The binder covered a surface of Protease I from Actinomycetes where strands, loops and short helices meet, presenting exposed backbone, several acidic side chains, an arginine and a histidine. All complexes described here were modelled, so the binding outcomes are predictions rather than measurements.

Target sequence: MAETLQGKRVAILAADGVERVELEKPREALEQAGAQTEVLSIHDGEIQARENDLDAAGTFTVDGLVAGASVAHYDALLLPGGTVNPDQLRVDPDAVSFVREFVESGKPVAAICHGPWTLIEAGVVEGRTLTSFPSIRTDLRNAGADVVDQDVVVDGNLITSRSPDDLPAFCDTIVAKFASNSTQGEVTS

Starting minibinder, 64 residues: MTEEEAEEAAAINDEYRAVRNERGRRRRANGGRRLPPTPEEQELDRRLHALFERLKPYRRLGLR

Structure prediction before any mutation:
Amino acid sequence: MAETLQGKRVAILAADGVERVELEKPREALEQAGAQTEVLSIHDGEIQARENDLDAAGTFTVDGLVAGASVAHYDALLLPGGTVNPDQLRVDPDAVSFVREFVESGKPVAAICHGPWTLIEAGVVEGRTLTSFPSIRTDLRNAGADVVDQDVVVDGNLITSRSPDDLPAFCDTIVAKFASNSTQGEVTS
Amino acid sequence: MTEEEAEEAAAINDEYRAVRNERGRRRRANGGRRLPPTPEEQELDRRLHALFERLKPYRRLGLR
């Protein structure tokens, strides 16, 4: 099997309350394809993971503070879901600035479930076509997005999915899209 | 990658992570990304970039 992401670095931005499988499954898929991944967060130590929002599901080690991270050092960004996770990220100015800068760089950004809440706060969804967990679709429409109900939506550098049931399609898609290695100067259609 | 190369890469990566964390701590203490970086943050940024460049060859060899 070709390691299509060999040499790629992927930032995973998450806080306490992350839905465990929405970090773990994409990380596993990306690493199996050869990528190096790092968990960035708004605090040091560990972040608390959840299952179906309400059940404790262990922790993930934080590899670095998002406030100290450089977008230039990563090839792609993953925003997993859970409700508390993006709720905390969206009010942290370092997290929001990192996400905004990442989307504006043209490099791939993938978000699943409630993860697109942080995209709303970063002000990067107007005119974009995307999906999300059902409960936040009105928020996205009010922010100017074209929201659809599909398992995976690709709109330029944004890749979005709805829930854990979409993880197989989401993981296949992000492995493919992160391998494309889009840059600001590289445009394909 | 040789055992010596792996040890060197790990040491550089440890320093990279330490510098990134220190930069993060200083940025949060200075009001987050809303303020221009201080001279100390600029030096940490230069060090961080230099360490990142030193790690590139090892990343192609499978550095975690």

The binder's first helix made most of the contacts, with Arg17 and Arg20 both pairing with target Glu38. From the following loop, Arg33 reached target Glu101, while the second helix lay against target Arg9 and His73. Each trial applied swaps to the template, meaning the best design so far, and was judged against it.

Trial 1, R20L/G24A/Q42L, was predicted to bind far worse and was dropped. Binder Arg20 had bonded to target Glu38, Tyr74 and the Asp63 backbone, which leucine's side chain cannot do. That loss may explain why no reliable pose emerged, though added bulk at binder position 24, near the target, could also have mattered.

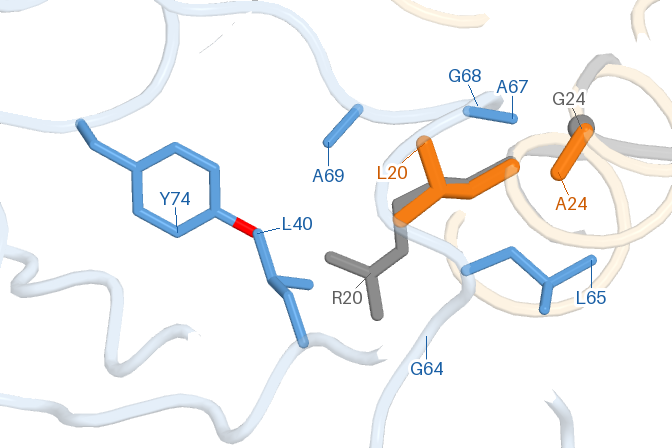
R20L/G24A overlaid on the earlier pose near target Leu65, Gly68 and Tyr74, with old side chains gray, new ones orange and target residues blue. The close-ups each come from a single predicted structure, whose polar contacts are dashed; the text counts only contacts that most of the models share.

Trial 2, R25M/H49L, sent predicted binding sharply downward. Binder Arg25 had only grazed target Asp44 and Leu65, as His49 had target His73. Such light contacts did not explain why the variant could not be placed with confidence.

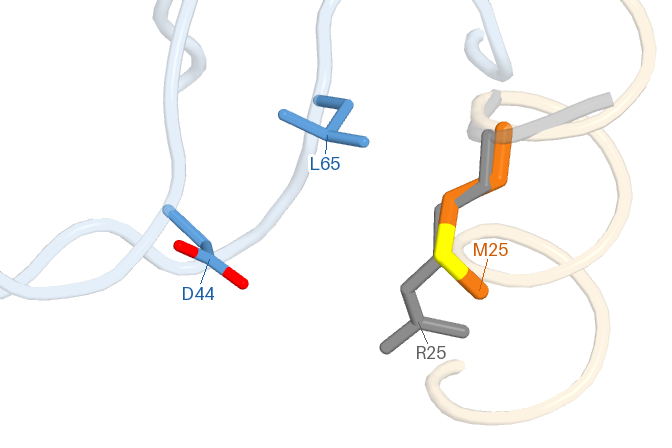
R25M beside target Asp44 and Leu65.

With R20Q/L48V in trial 3, the binder was expected to bind better, and it became the template. Gln20 kept the hydrogen bond to the target's Asp63 backbone and removed a positive charge near target Arg9, perhaps outweighing the lost salt bridge to Glu38. Val48 no longer rested on target His73. Neither swap was tested alone.

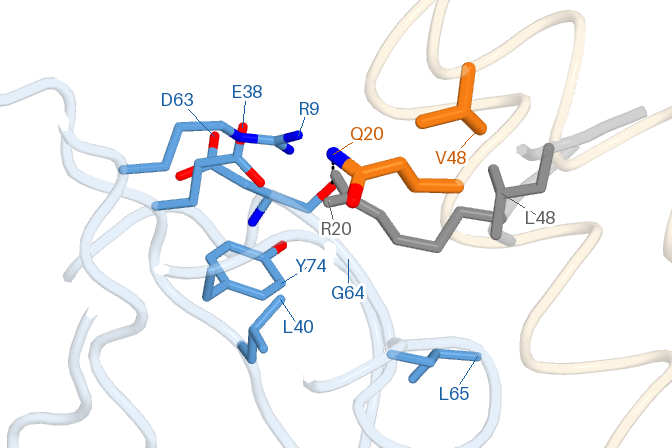
R20Q/L48V with target Arg9, Glu38 and Asp63.

Trial 4's R23P/R28H/D45A variant associated far less readily in the model, finding no dependable pose. Binder Arg23 and Arg28 had hydrogen-bonded to the target backbone at Gly68 and Ile42. Besides putting those bonds at risk, the swaps introduced a proline that may have distorted the first helix.

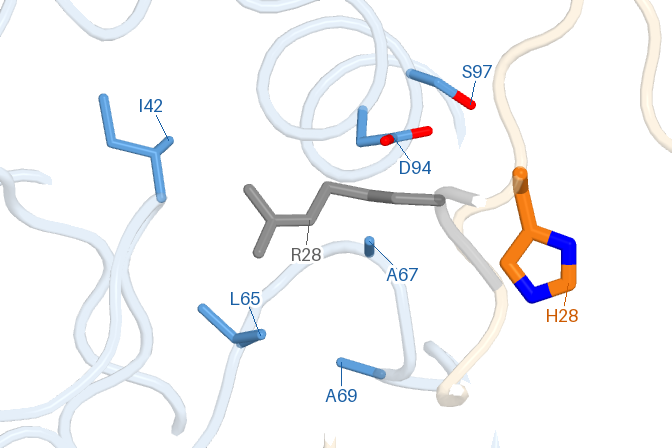
R28H overlaid on the earlier pose near target Ile42 and Ala67.

Trial 5, R17H/R23K, was dropped, with far worse predicted binding and an uncertain pose. Binder Arg17 had formed a salt bridge with target Asp63, which the shorter, mostly neutral histidine probably could not sustain. Lys23 kept its charge but may have bonded less well to target Gly68.

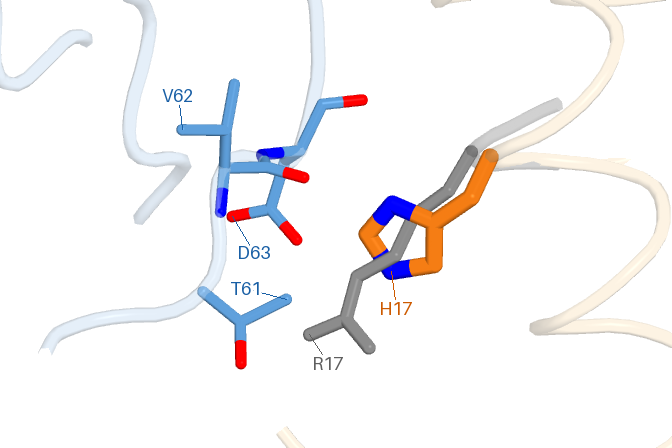
R17H overlaid on the earlier pose near target Thr61 and Asp63.

In trial 6, R33Q/D45S, computed binding fell steeply and the placement became unreliable. Binder Arg33 had tied the loop to target Glu101, Ser97 and the Ala69 backbone, whereas Asp45 hardly met the target. Losing arginine's reach and charge seemed the likelier cause.

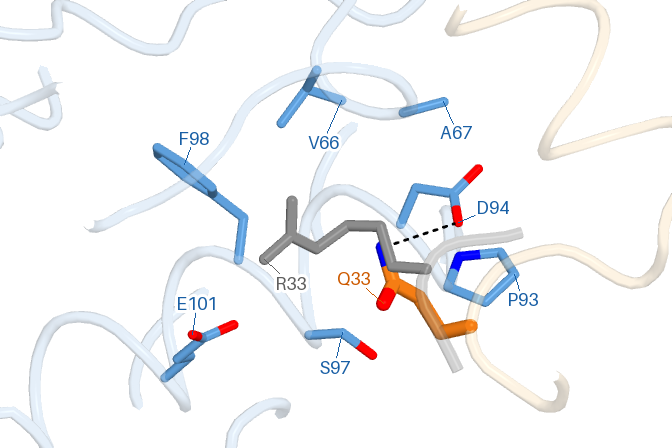
R33Q among target Asp94, Ser97 and Glu101.

With R17D/G32D/H49M in trial 7, the binder was expected to bind far worse. No clear pose emerged, but in the template's arrangement Asp17 would have faced target Asp63, and Asp32 would have neared target Asp94, suggesting repulsion at both sites.

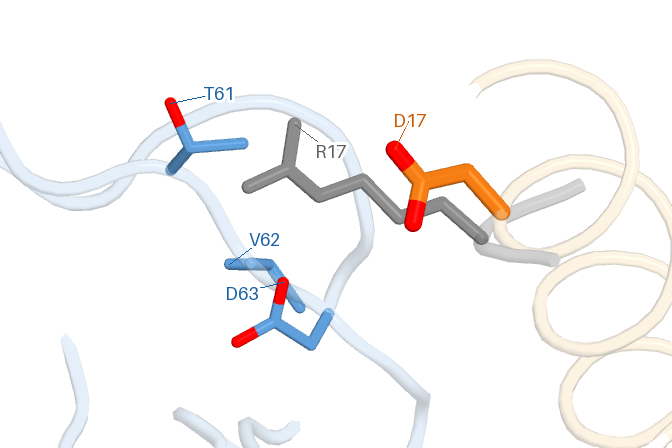
R17D overlaid on the earlier pose near target Asp63.

Trial 8's Y16F/R23L/R60E variant was predicted to associate more readily and became the template. The pose shifted: Phe16 lay against target Arg9 and His73, where tyrosine had bonded to Arg9 and Glu38. Leu23 still covered target Gly68, without the hydrogen bond, and Glu60 stayed off the interface. Binder Arg17 gained a salt bridge to target Glu38, and Asn13 gained bonds to target Arg9 and Gln36, so the benefit may have been indirect.

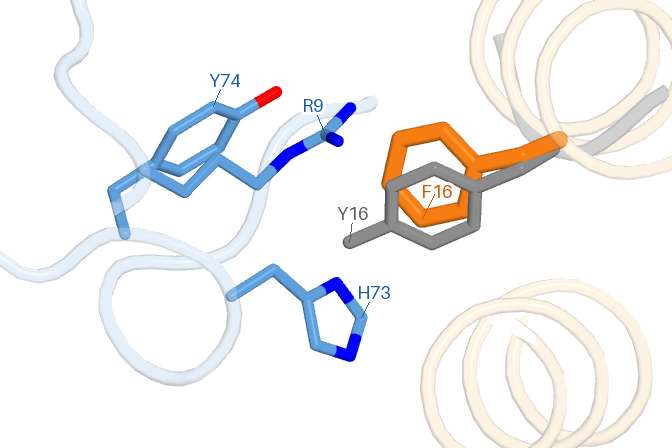
Y16F near target Arg9 and His73, with the old binder overlaid on the new pose.

Trial 9, R17S/N21H/R27E, bound far worse in the model and was discarded without a settled pose. Binder Arg17 had bridged target Glu38 and Asp63, while Asn21 and Arg27 held the target backbone at Leu65 and Ala67. The swaps probably loosened several attachments along the helix at once.

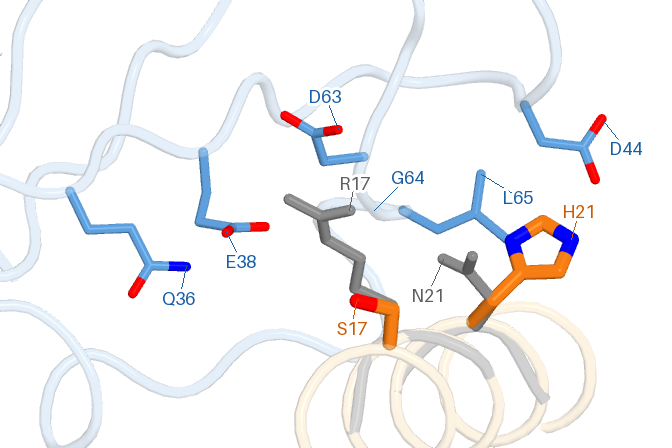
R17S/N21H overlaid on the earlier pose near target Glu38, Asp63 and Leu65.

Trial 10, N13S/F16M/R33M, lowered predicted binding greatly. Ser13 lost the bonds to target Arg9 and Gln36, and Met16 retained only target His73. Met33 still bonded through its backbone to target Asp94, but its uncharged side chain gave up the Glu101 salt bridge and the bonds to the Val66 and Ala69 backbone.

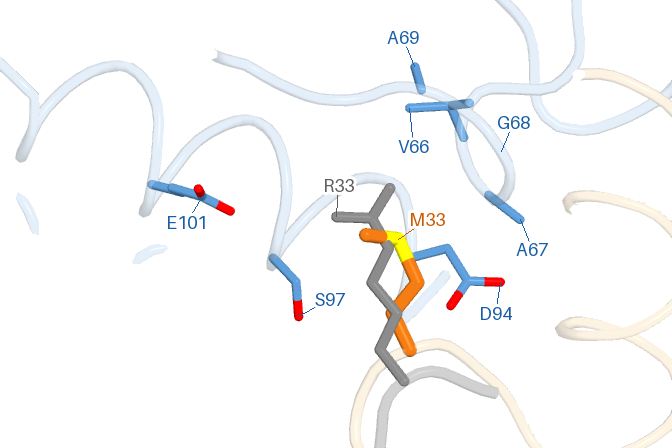
R33M with target Ala69, Asp94 and Glu101.

With R17Y/R59Q/R64T in trial 11, the binder was expected to bind worse. Tyr17 replaced both salt bridges with hydrogen bonds to target Arg9 and Glu38, and binder Asn13 lost its bonds. Gln59 removed a like charge near target Arg9 and Thr64 bonded to target Gln36, apparently without compensating.

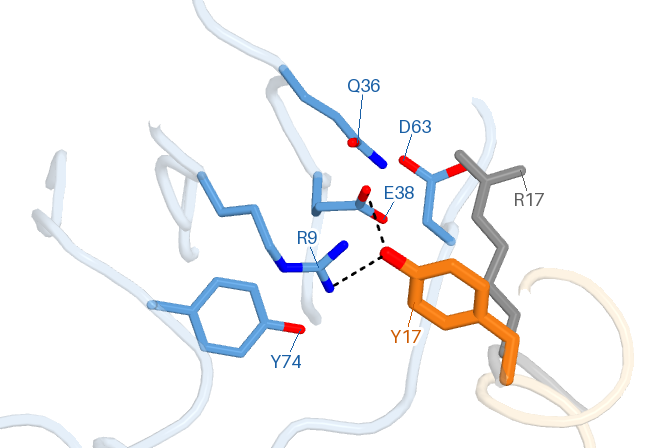
R17Y among target Arg9, Glu38 and Asp63.

Trial 12's Q20R/L23R variant associated far less readily in the model and had no trustworthy pose. In the template, Gln20 lay on target Gly68 and Ala69 and bonded to Tyr74, with binder Leu23 alongside. Both arginines had been in the starting design, so they perhaps no longer suited the shifted interface.

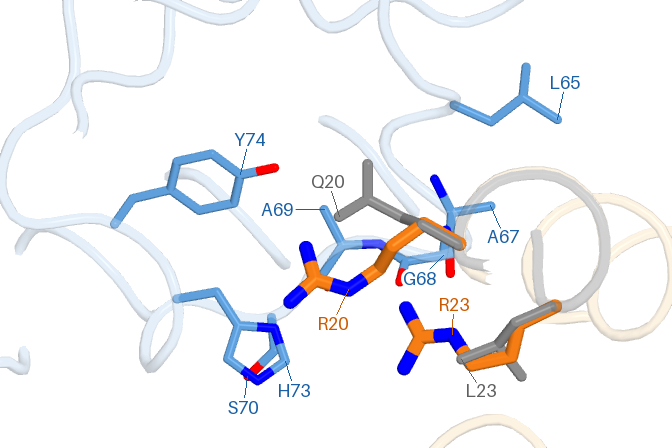
Q20R/L23R overlaid on the earlier pose near target Gly68 and Tyr74.

Trial 13, Q20L/L23H/L63Y, was rejected, with far worse predicted binding and no firm placement. Leu20 could not reproduce glutamine's hydrogen bond to target Tyr74, echoing trial 1. The other swaps replaced leucines resting on target Gly68 and Gln6, so the cause remained open.

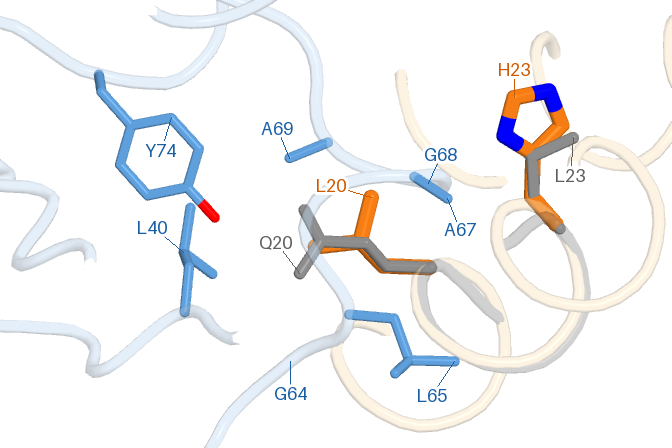
Q20L/L23H overlaid on the earlier pose near target Gly68, Ala69 and Tyr74.

Trial 14, R28K/D45E/P57E, moved predicted binding upward and became the template. Lys28 stayed against target Ala67 but exchanged arginine's bond to the Ile42 backbone for salt bridges with Asp92 and Asp94. That pairing was a plausible source of the gain, though Glu45 and Glu57, both off the interface, might have stabilized the binder's second helix.

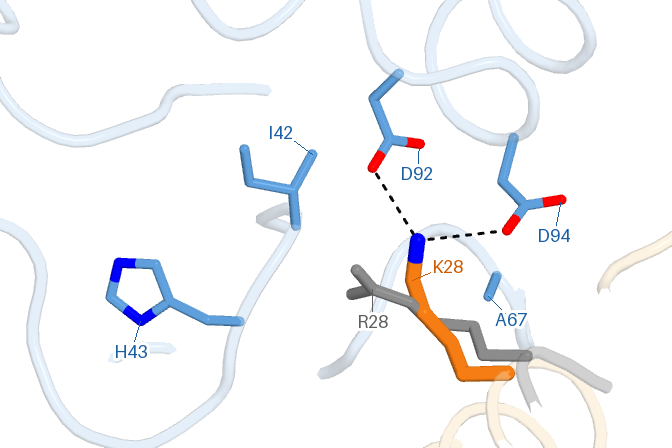
R28K with target Ile42, Asp92 and Asp94.

With F16D/N21Y in trial 15, the binder was expected to bind far worse, and its pose was unresolved. Aspartate was probably a poor substitute for the ring against target His73, and tyrosine may have been too bulky where Asn21 had bonded to the target's Leu65 backbone.

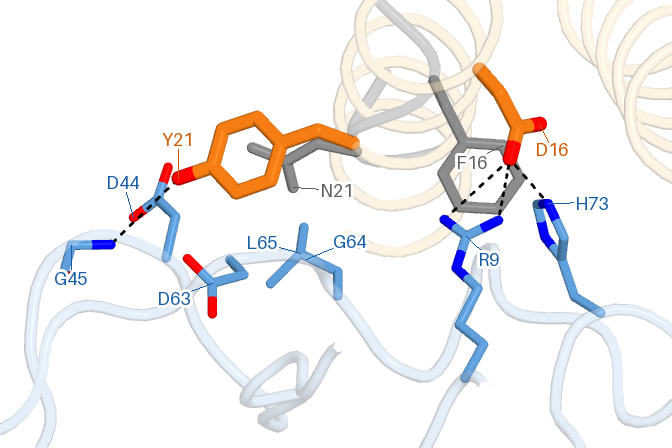
F16D/N21Y with target Leu65 and His73.

Trial 16's F16Q/R17N/L55Y variant was predicted to associate far less readily. Gln16 only brushed target His73, and Asn17 bonded to target Arg9 instead of bridging Glu38 and Asp63. Binder Asn13 also lost its bonds, and a new one from Tyr55 to target Gln36 seemed insufficient recompense.

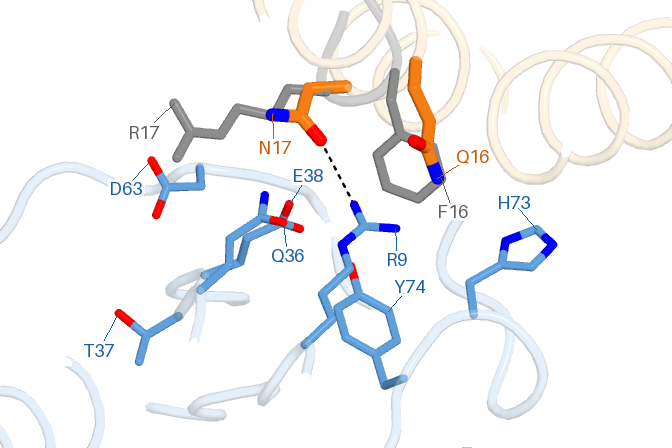
F16Q/R17N with target Arg9, Glu38 and His73.

Trial 17, R17I/F52Y, bound worse in the model and was dropped. Ile17 still touched target Glu38 but had no charge to pair with it or with Asp63. Tyr52 kept phenylalanine's contact with target His73 while losing that with Arg9.

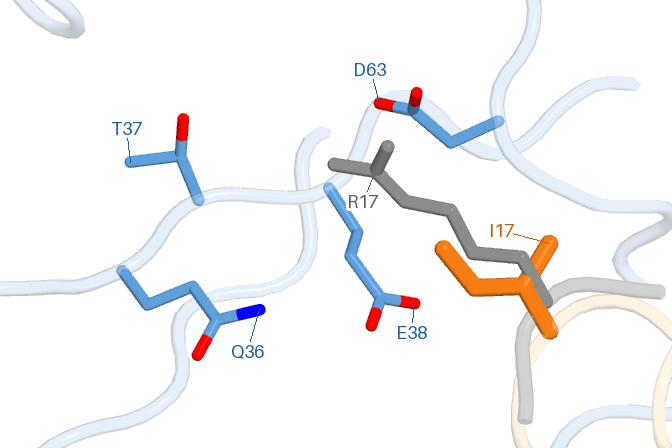
R17I beside target Glu38 and Asp63.

In trial 18, F16S/R17N/R33T, computed binding declined sharply. Ser16 lost target His73, Asn17 scarcely reached target Glu38 and Asp63, and Thr33 lost target Glu101 and merely skimmed Asp94. All three side chains appeared too short for their sites.

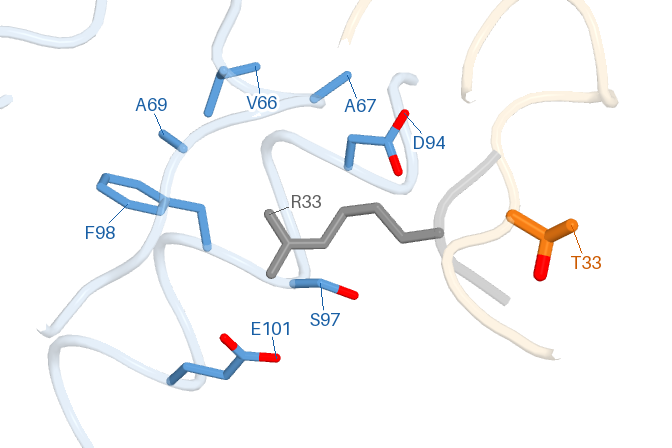
R33T near target Asp94 and Glu101.

The best design came from trial 14. It carried R20Q/L48V, Y16F/R23L/R60E and R28K/D45E/P57E, had a confidently modelled interface, and was predicted to bind far better than the start.

Final sequence: MTEEEAEEAAAINDEFRAVQNELGRRRKANGGRRLPPTPEEQELERRVHALFERLKEYRELGLR

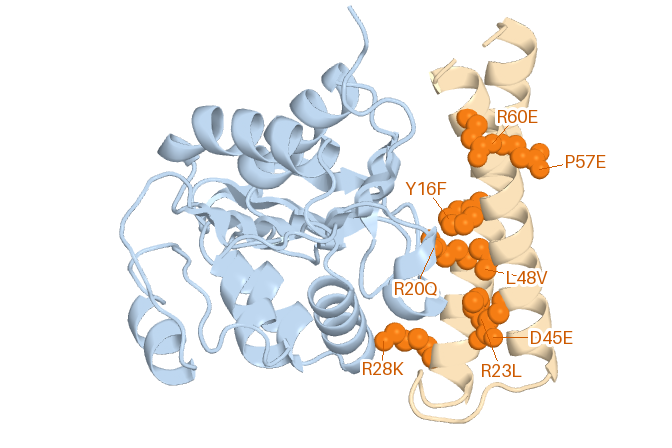
The final complex, with the target pale blue, the binder pale orange and side chains that differ from the start as orange spheres.

Overall, the predictions favored long, positive binder side chains facing the target's acids: Arg17 at Glu38 and Asp63, Arg25 at Asp44, Lys28 at Asp92 and Asp94, and Arg33 at Glu101. Neutral amides suited the hydrogen-bonding sites, with Asn13 at target Arg9 and Glu38, Gln20 at target Tyr74, and Asn21 at the target's Leu65 backbone. Binder Phe16 and Phe52 supplied rings against target His73, and Leu23 covered target Gly68.

Because swaps always came in groups, these preferences remained inferences. The predictions argued against replacing binder Arg17 or Arg33, removing the ring at position 16, placing leucine or restoring arginine at 20, putting a ring at 21, or introducing proline into the first helix.